# Designing a minibinder for a biotin/lipoyl-containing protein from Hyphomicrobiales

Target sequence: MPGLVVSIAVKEGQKVQAGEALATVEAMKMENVLRAERDLVVSEILVSAGDSLAVDTVMMEFASASSDAA

Starting binder: SKYEKIKEYAKEILKEFPQYDEEDVDSVTDFLYANFKLALAQGGYFPEPEEFAENTLENVKDEKVKKKIVEIYEKGRKAFEKALQ

Every structure and every effect on binding described here is a computed prediction rather than a measurement.

## Candidate 1: tryptophan in place of Glu23

Problem: Glu23, in the binder's second helix, only grazes target Met1. Would this substitution help or hurt the predicted interaction?

Solution: Hurt. Trp23 lies against target Met28 and Lys29, but binder Asp24 loses its salt bridge to Lys29 and binder Tyr20 leaves Met28. The bulky ring probably displaces useful neighbours.

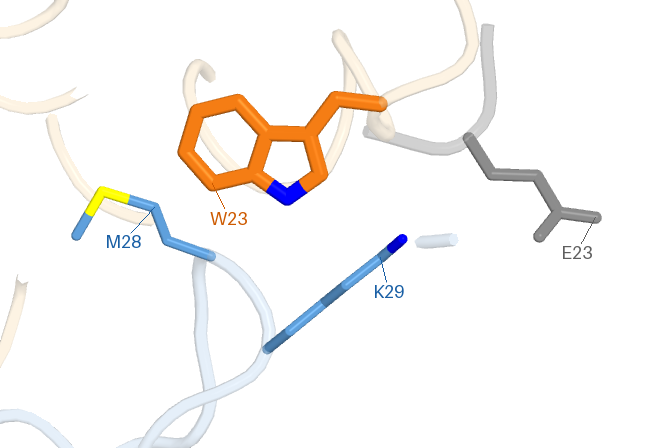
Tryptophan in place of Glu23 near target Met28 and Lys29, with the old binder overlaid on the new pose (old side chain gray, new orange, target blue). Each close-up shows one of several predicted models, with close polar atoms joined by dashes; a bond that most other predictions lack is treated as absent in the text.

## Candidate 2: isoleucine in place of Phe31

Problem: Binder Phe31, in the second helix, covers target Val25, Ala27, Asn32 and Leu34. Does this variant improve predicted binding?

Solution: No, it is a regression. Ile31 reaches only Val25 and Ala27. It is still hydrophobic, but apparently too small to span the patch.

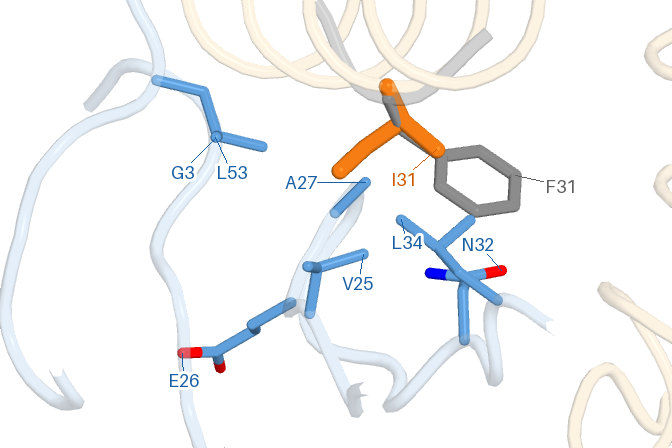
Isoleucine in place of Phe31, with target Val25, Ala27, Asn32 and Leu34.

## Candidate 3: histidine in place of Asn35

Problem: One helical turn along, binder Asn35 rests on target Leu34. In your view, is histidine expected to make the binder stick better?

Solution: Yes, predicted binding improves, and this candidate becomes the incumbent. His35 keeps the same partner, while binder Ile13 gains target Met28. A flat ring may cover leucine better than an amide does, though the contacts say little.

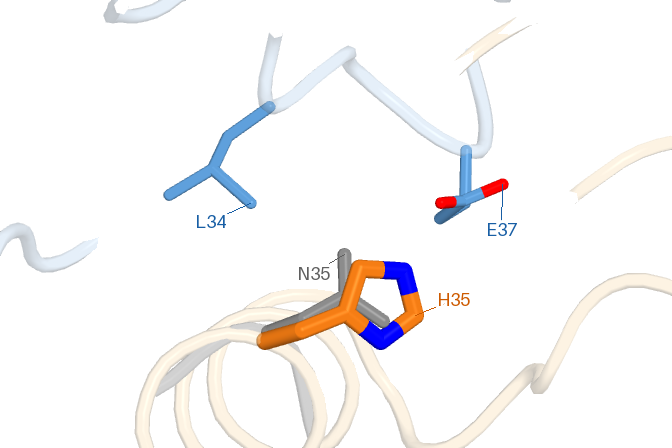
Histidine in place of Asn35, with target Leu34 and Glu37.

## Candidate 4: phenylalanine in place of Tyr3 and Leu38, leucine in place of Tyr33

Problem: Both binder tyrosines touch target Val55, and binder Leu38 sits among target Leu22, Leu34 and Phe62. Is this variant predicted to bind more tightly than the incumbent?

Solution: No, far more weakly. Val55 stays covered and Phe38 adds target Met59 and Met60, but binder Asp30 and Lys37 lose hydrogen bonds to the backbone of target Gly3 and Thr57, respectively. The larger ring may wedge the helix away, though no substitution is tested alone.

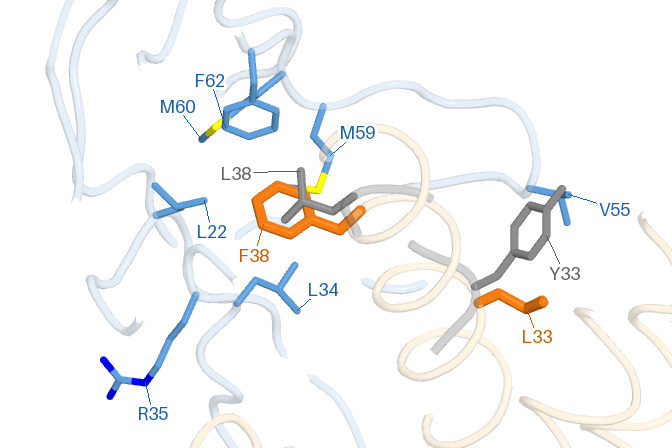
Phenylalanine in place of Leu38 and leucine in place of Tyr33, with target Leu22, Leu34, Val55 and Phe62.

## Candidate 5: histidine in place of Ser27, aspartate in place of His35, tryptophan in place of Gln42, glutamine in place of Val60

Problem: Binder Ser27 and Gln42 hydrogen-bond to the backbone of target Met28 and Glu37, respectively. Binder His35 touches target Leu34, and binder Val60 touches target Met30. Quick check on the prediction: gain, loss or wash?

Solution: A large loss, with no reliable placement of the binder. Swapping hydrogen-bonding residues for bulky rings while putting polar groups against greasy partners could plausibly do this, but the blame cannot be divided.

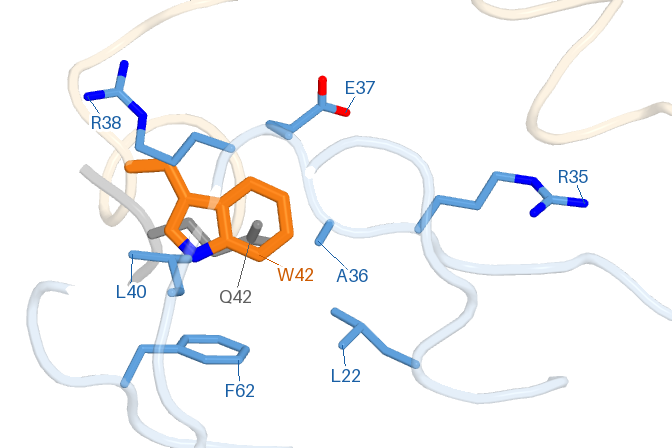
Tryptophan in place of Gln42, with target Glu37, Leu40 and Phe62.

## Candidate 6: leucine in place of Val28, isoleucine in place of Tyr45, asparagine in place of Thr56

Problem: Binder Val28 touches target Met28, and binder Tyr45, in a loop, touches target Glu37. Binder Thr56, in the third helix, hydrogen-bonds to the backbone of target Val33 through both backbone and side chain. Can this set be regarded as beneficial for predicted engagement?

Solution: No, it is about neutral, and the incumbent stays. Leu28 keeps its partner, Ile45 adds target Arg38, and Asn56 retains only the side-chain bond. Small gains and losses may cancel.

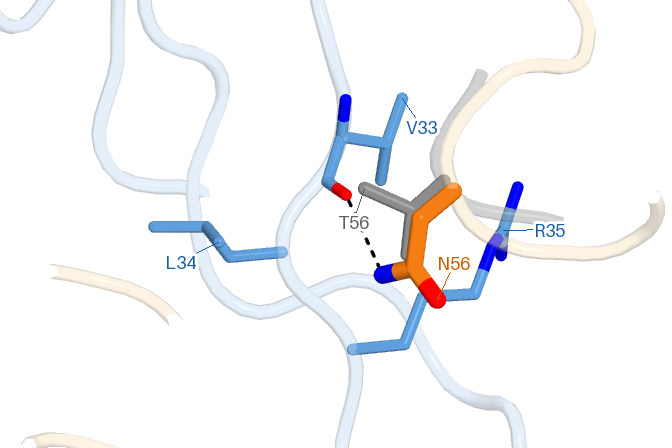
Asparagine in place of Thr56, with target Val33, Leu34 and Arg35.

## Candidate 7: glutamate in place of Asp26, serine in place of Tyr33, histidine in place of Lys37

Problem: Along the binder's second helix, Asp26 has no lasting partner, Tyr33 touches target Val55, and Lys37 hydrogen-bonds to the backbone of target Val55 and Thr57. Would these substitutions help or hurt predicted binding?

Solution: Help, and all are carried forward. The longer Glu26 reaches target Pro2, and Ser33 still touches Val55. His37 gives up the Thr57 bond but keeps the Val55 bond and leans on target Asp56 and Val58. Broader coverage of these target loops may explain the shared gain.

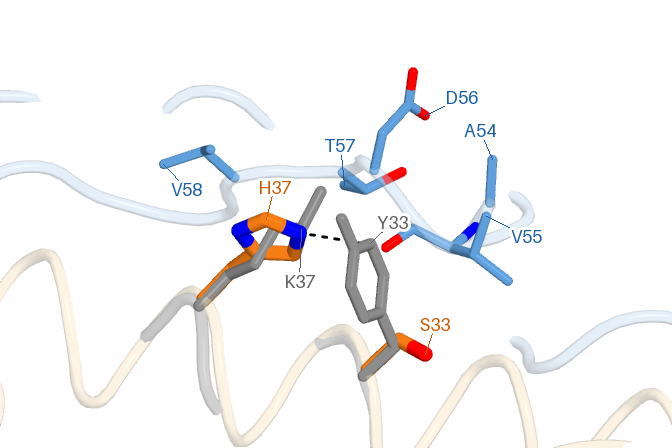
Histidine in place of Lys37 and serine in place of Tyr33, with target Val55, Asp56 and Val58.

## Candidate 8: alanine in place of Glu26 and Ser27, leucine in place of Phe31, lysine in place of Ala34

Problem: Binder Glu26 touches target Pro2, and Ser27 bonds to the target's Met28 backbone. Binder Phe31 covers the patch around target Val25, and Ala34 meets target Leu53. Does this variant improve predicted binding?

Solution: No, it regresses. Ala27 has no hydroxyl to make the bond, and Leu31 loses target Val25 and Leu34. Lys34 reaches target Val25 and Met59, which seemingly cannot compensate.

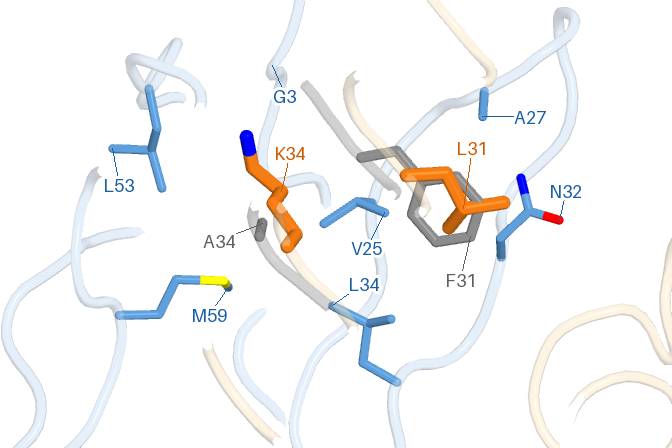
Leucine in place of Phe31 and lysine in place of Ala34, with target Val25, Leu34, Leu53 and Met59.

## Candidate 9: phenylalanine in place of Tyr3, isoleucine in place of Leu14, lysine in place of Tyr20

Problem: Binder Tyr3 touches target Val55, while binder Leu14 and Tyr20 flank target Met28. Would you expect the binder to stick better?

Solution: No, predicted binding is much worse. Phe3 shifts to target Val58, and neither Ile14 nor Lys20 holds on to the target. Dismantling the hydrophobic cradle around Met28 is a plausible cause, although binder Asp24, Leu38 and Thr56 also lose contacts.

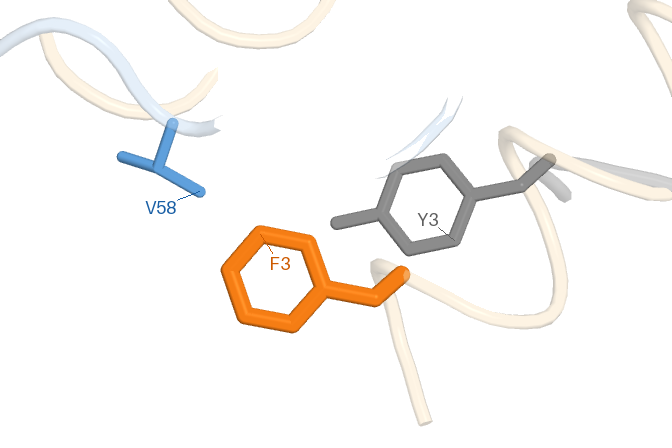
Phenylalanine in place of Tyr3 near target Val58, with the old binder overlaid on the new pose.

## Candidate 10: valine in place of Thr29, asparagine in place of Asp30, proline in place of Phe31, aspartate in place of Asn59

Problem: Binder Thr29 and Asn59 only brush the target. Binder Asp30 bonds to the target's Gly3 backbone, and Phe31 spans target Val25 to Leu34. Is this variant predicted to bind more tightly than the incumbent?

Solution: No, far more weakly, and no dependable complex emerges. Proline is the leading suspect, since it removes the ring and tends to break a helix, but it is not tested alone.

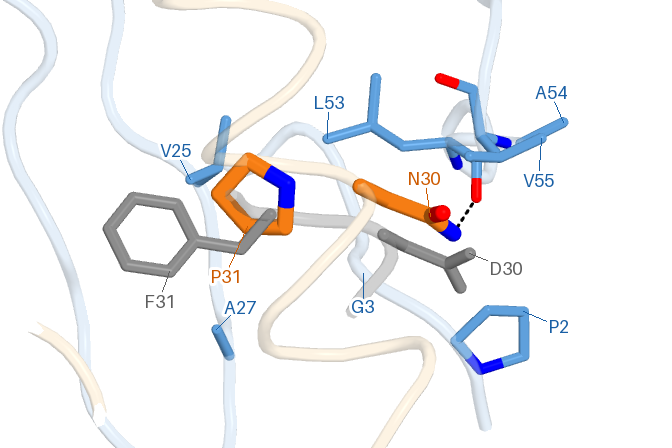
Asparagine in place of Asp30 and proline in place of Phe31, with target Gly3, Val25 and Ala27.

## Candidate 11: leucine in place of Val28, isoleucine in place of Tyr45, glycine in place of Ala53, asparagine in place of Thr56

Problem: Binder Val28 touches target Met28, Tyr45 skims target Glu37 and Arg38, and Thr56 bonds to target Val33. Binder Ala53, in the third helix, has no regular partner. Quick check on the prediction: gain, loss or wash?

Solution: Gain, giving a new incumbent. Ile45 settles against Glu37 and Arg38, Asn56 now keeps both kinds of bond to Val33, and binder Glu26 bonds to the target's Met1 backbone. Gly53 stays out of contact. It may let the helix adjust, but the background has also changed since Candidate 6, so it cannot take sole credit.

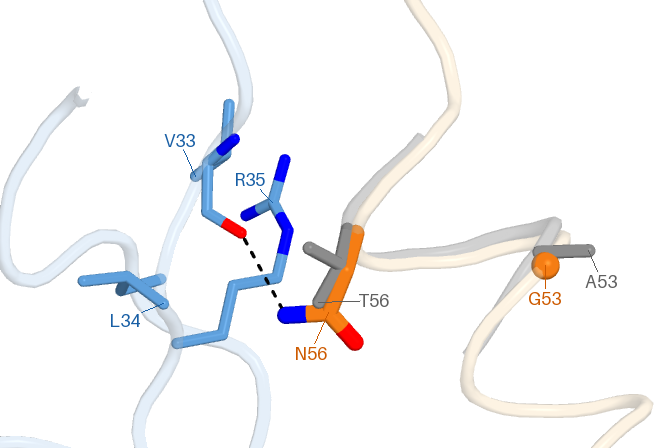
Asparagine in place of Thr56 and glycine in place of Ala53, with target Val33, Leu34 and Arg35.

## Candidate 12: alanine in place of Ser33, glycine in place of Asn56, phenylalanine in place of Glu58

Problem: Binder Ser33 touches target Val55, Asn56 bonds to target Val33, and Glu58 forms a salt bridge with target Arg35. Can this set be regarded as beneficial for predicted engagement?

Solution: No, it is strongly detrimental. Ala33 keeps Val55 and Phe58 finds target Met30 and Asn32, but the salt bridge goes and Gly56 lets go of the target. Losing the hydrogen bonds to the Val33 strand probably matters.

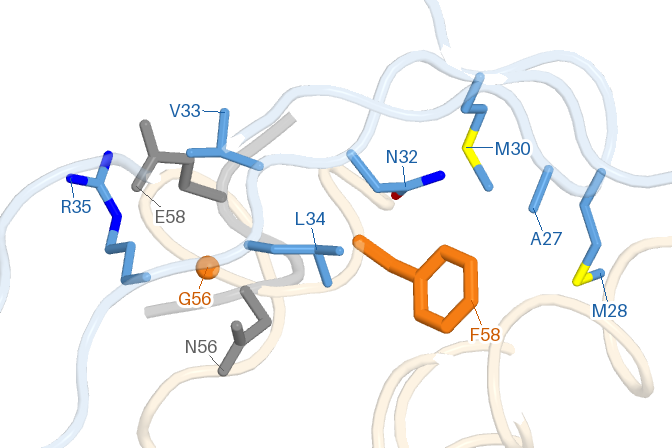
Glycine in place of Asn56 and phenylalanine in place of Glu58, with target Met30, Asn32, Val33 and Arg35.

## Candidate 13: glutamate in place of Asp21, tyrosine in place of Phe31, glutamine in place of Ala34

Problem: Binder Asp21 grazes target Lys29, and Ala34 grazes target Leu53, Thr57 and Met59. Binder Phe31 fills its patch beside target Leu34. Would these substitutions help or hurt predicted binding?

Solution: Hurt, badly. Tyr31 keeps the patch and bonds to the target's Val33 backbone, and Gln34 bonds to the backbone of target Ala54 and Thr57. However, Glu21 is unengaged, binder Glu26 slips off target Pro2, and binder Asp30 leaves Leu53. The added bulk and buried polar groups may cost more than the new bonds repay.

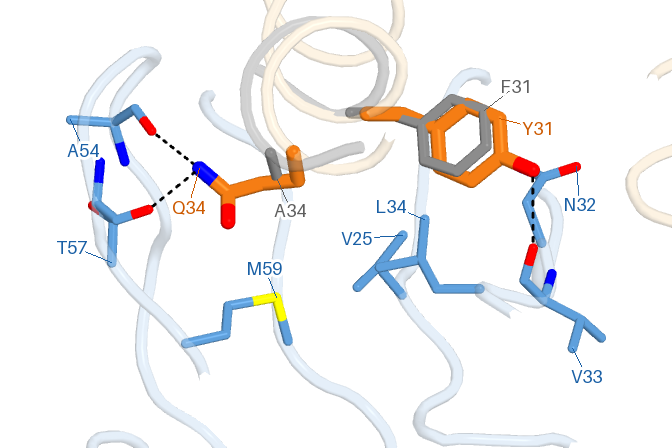
Tyrosine in place of Phe31 and glutamine in place of Ala34, with target Val33, Ala54 and Thr57.

## Candidate 14: asparagine in place of Gln42

Problem: Binder Gln42, ending the second helix, touches target Ala36, Leu40 and Phe62 and bonds to the target's Glu37 backbone and Arg38. Does the shorter amide improve predicted binding?

Solution: No, it is a regression. Asn42 keeps Arg38 and Phe62 but loses Ala36, Leu40 and the Glu37 bond. This site appears to need glutamine's reach.

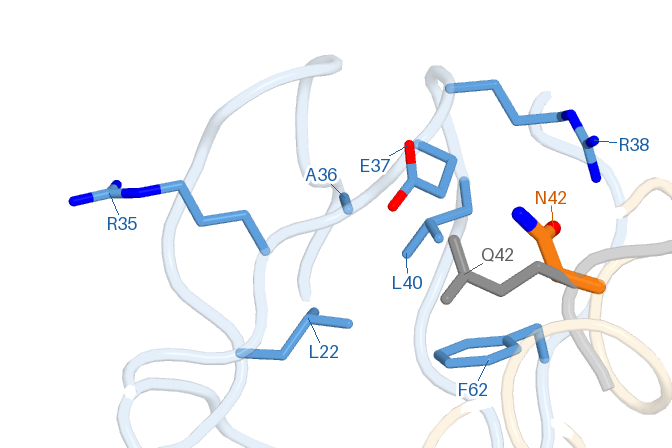
Asparagine in place of Gln42, with target Glu37, Arg38, Leu40 and Phe62.

## Candidate 15: arginine in place of Pro47

Problem: Binder Pro47, in a loop, rests on target Glu37. Would you expect arginine to make the binder stick better?

Solution: No, predicted binding worsens. Arg47 touches Glu37 without forming a salt bridge and bonds to the target's Ala36 backbone. The contacts do not explain the decline, but proline's rigidity may be missed.

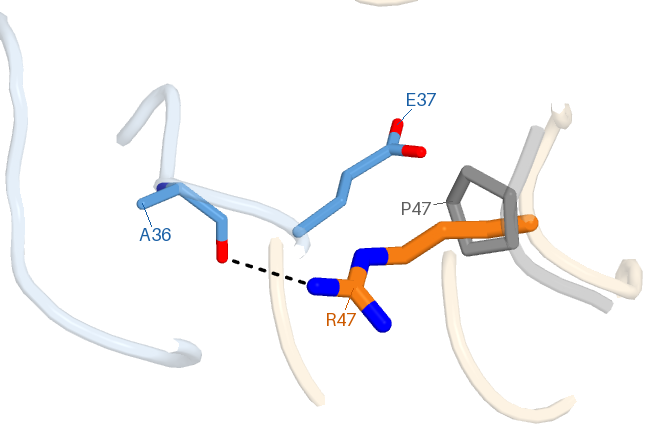
Arginine in place of Pro47, with target Ala36 and Glu37.

## Candidate 16: proline in place of Ile45 and Glu58, alanine in place of Glu74

Problem: In the binder's loops, Ile45 touches target Glu37 and Arg38, and Glu58 pairs with target Arg35. Binder Glu74, in the fourth helix, has no lasting partner. Is this variant predicted to bind more tightly than the incumbent?

Solution: Yes, and it takes over. Pro45 merely brushes Arg38, Pro58 trades the salt bridge for contact with target Val33, and Ala74 stays clear. Binder Gln42 gains a bond to the Arg35 backbone. Stiffer loops may contribute, and the salt bridge appears dispensable.

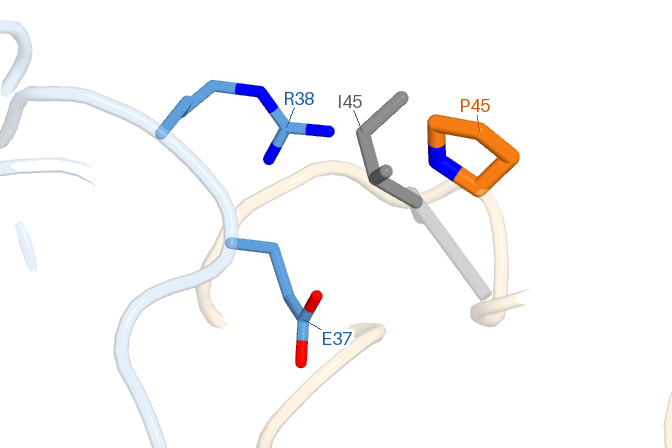
Proline in place of Ile45, with target Glu37 and Arg38.

## Candidate 17: threonine in place of Ser27, isoleucine in place of Ala41, leucine in place of Asn56

Problem: Binder Ser27 and Asn56 bond to the backbone of target Met28 and Val33, respectively, and binder Ala41 touches target Phe62. Quick check on the prediction: gain, loss or wash?

Solution: A large loss. Thr27 and Ile41 keep their partners, but Leu56 can bond only through its backbone. Binder His35 leaves target Leu34, and binder His37 loses its bond to target Val55, suggesting that larger side chains unseat the second helix.

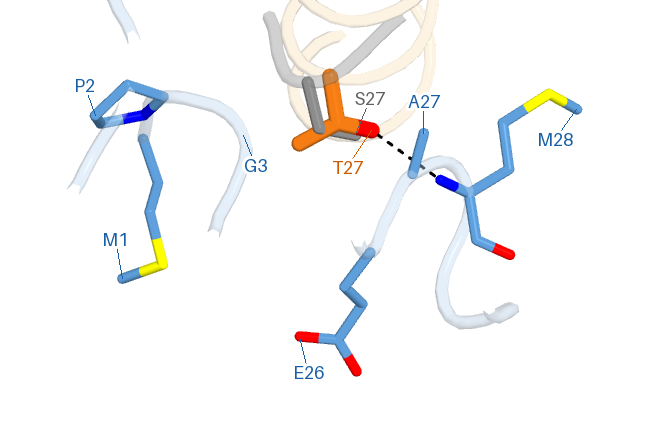
Threonine in place of Ser27, with target Gly3, Ala27 and Met28.

## Candidate 18: glutamine in place of Glu26, arginine in place of Ser33, isoleucine in place of Leu57

Problem: Binder Glu26 bonds to the target's Met1 backbone and touches target Pro2. Binder Ser33 meets target Val55, and Leu57 grazes target Asn32. Can this set be regarded as beneficial for predicted engagement?

Solution: No, it is detrimental. Arg33 keeps Val55 and Ile57 settles on Asn32, but Gln26 disengages and binder His37 loses its Val55 bond. The charge at position 26 may suit the target's amino terminus, and arginine may crowd His37.

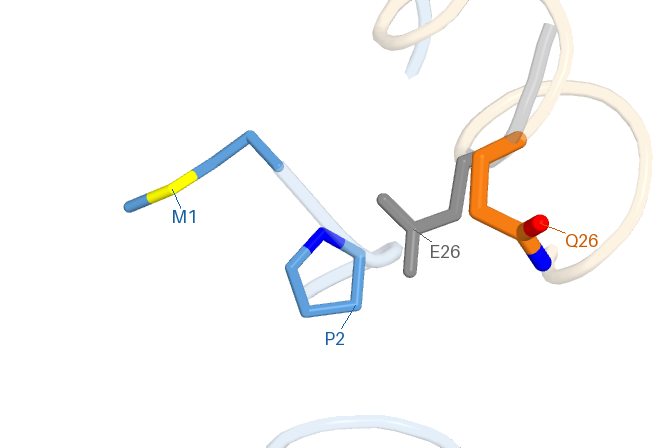
Glutamine in place of Glu26, with target Met1 and Pro2.

## The final design

Candidate 16 is the best overall, with a confidently modelled interface and predicted binding far better than the starting binder's. It carries the substitutions Glu26, Leu28, Ser33, His35, His37, Pro45, Gly53, Asn56, Pro58 and Ala74.

Final binder: SKYEKIKEYAKEILKEFPQYDEEDVESLTDFLSAHFHLALAQGGPFPEPEEFGENNLPNVKDEKVKKKIVEIYAKGRKAFEKALQ

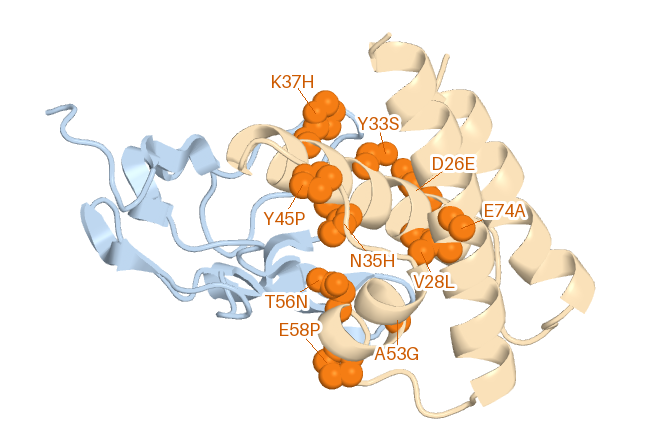
The whole final complex, with the target pale blue, the binder pale orange and side chains that differ from the start as orange spheres.

## What this target wants from a binder

The predictions favor a closely fitted second helix. Binder Phe31 spans the patch formed by target Val25, Ala27, Asn32 and Leu34, His35 covers Leu34, and Leu38 sits among target Leu22, Met60 and Phe62. Hydrophobic binder residues, including Ile13, Tyr20 and Leu28, cradle target Met28.

Around this core, they favor polar side chains that reach the target's backbone: binder Glu26 to Met1, Ser27 to Met28, Asp30 to Gly3, His37 to Val55, Gln42 to Arg35 and Glu37, and Asn56 to Val33. Proline suits binder loop position 47 and, as part of a group, positions 45 and 58.

The clearest things to avoid, each tested alone, are tryptophan at binder position 23, isoleucine at 31, asparagine at 42 and arginine at 47. Grouped substitutions also caution against extra bulk at 34, 38 and 41, proline within the second helix, and losing the polar side chain at 56. Added contacts often fail to improve predicted binding when established ones are lost in exchange.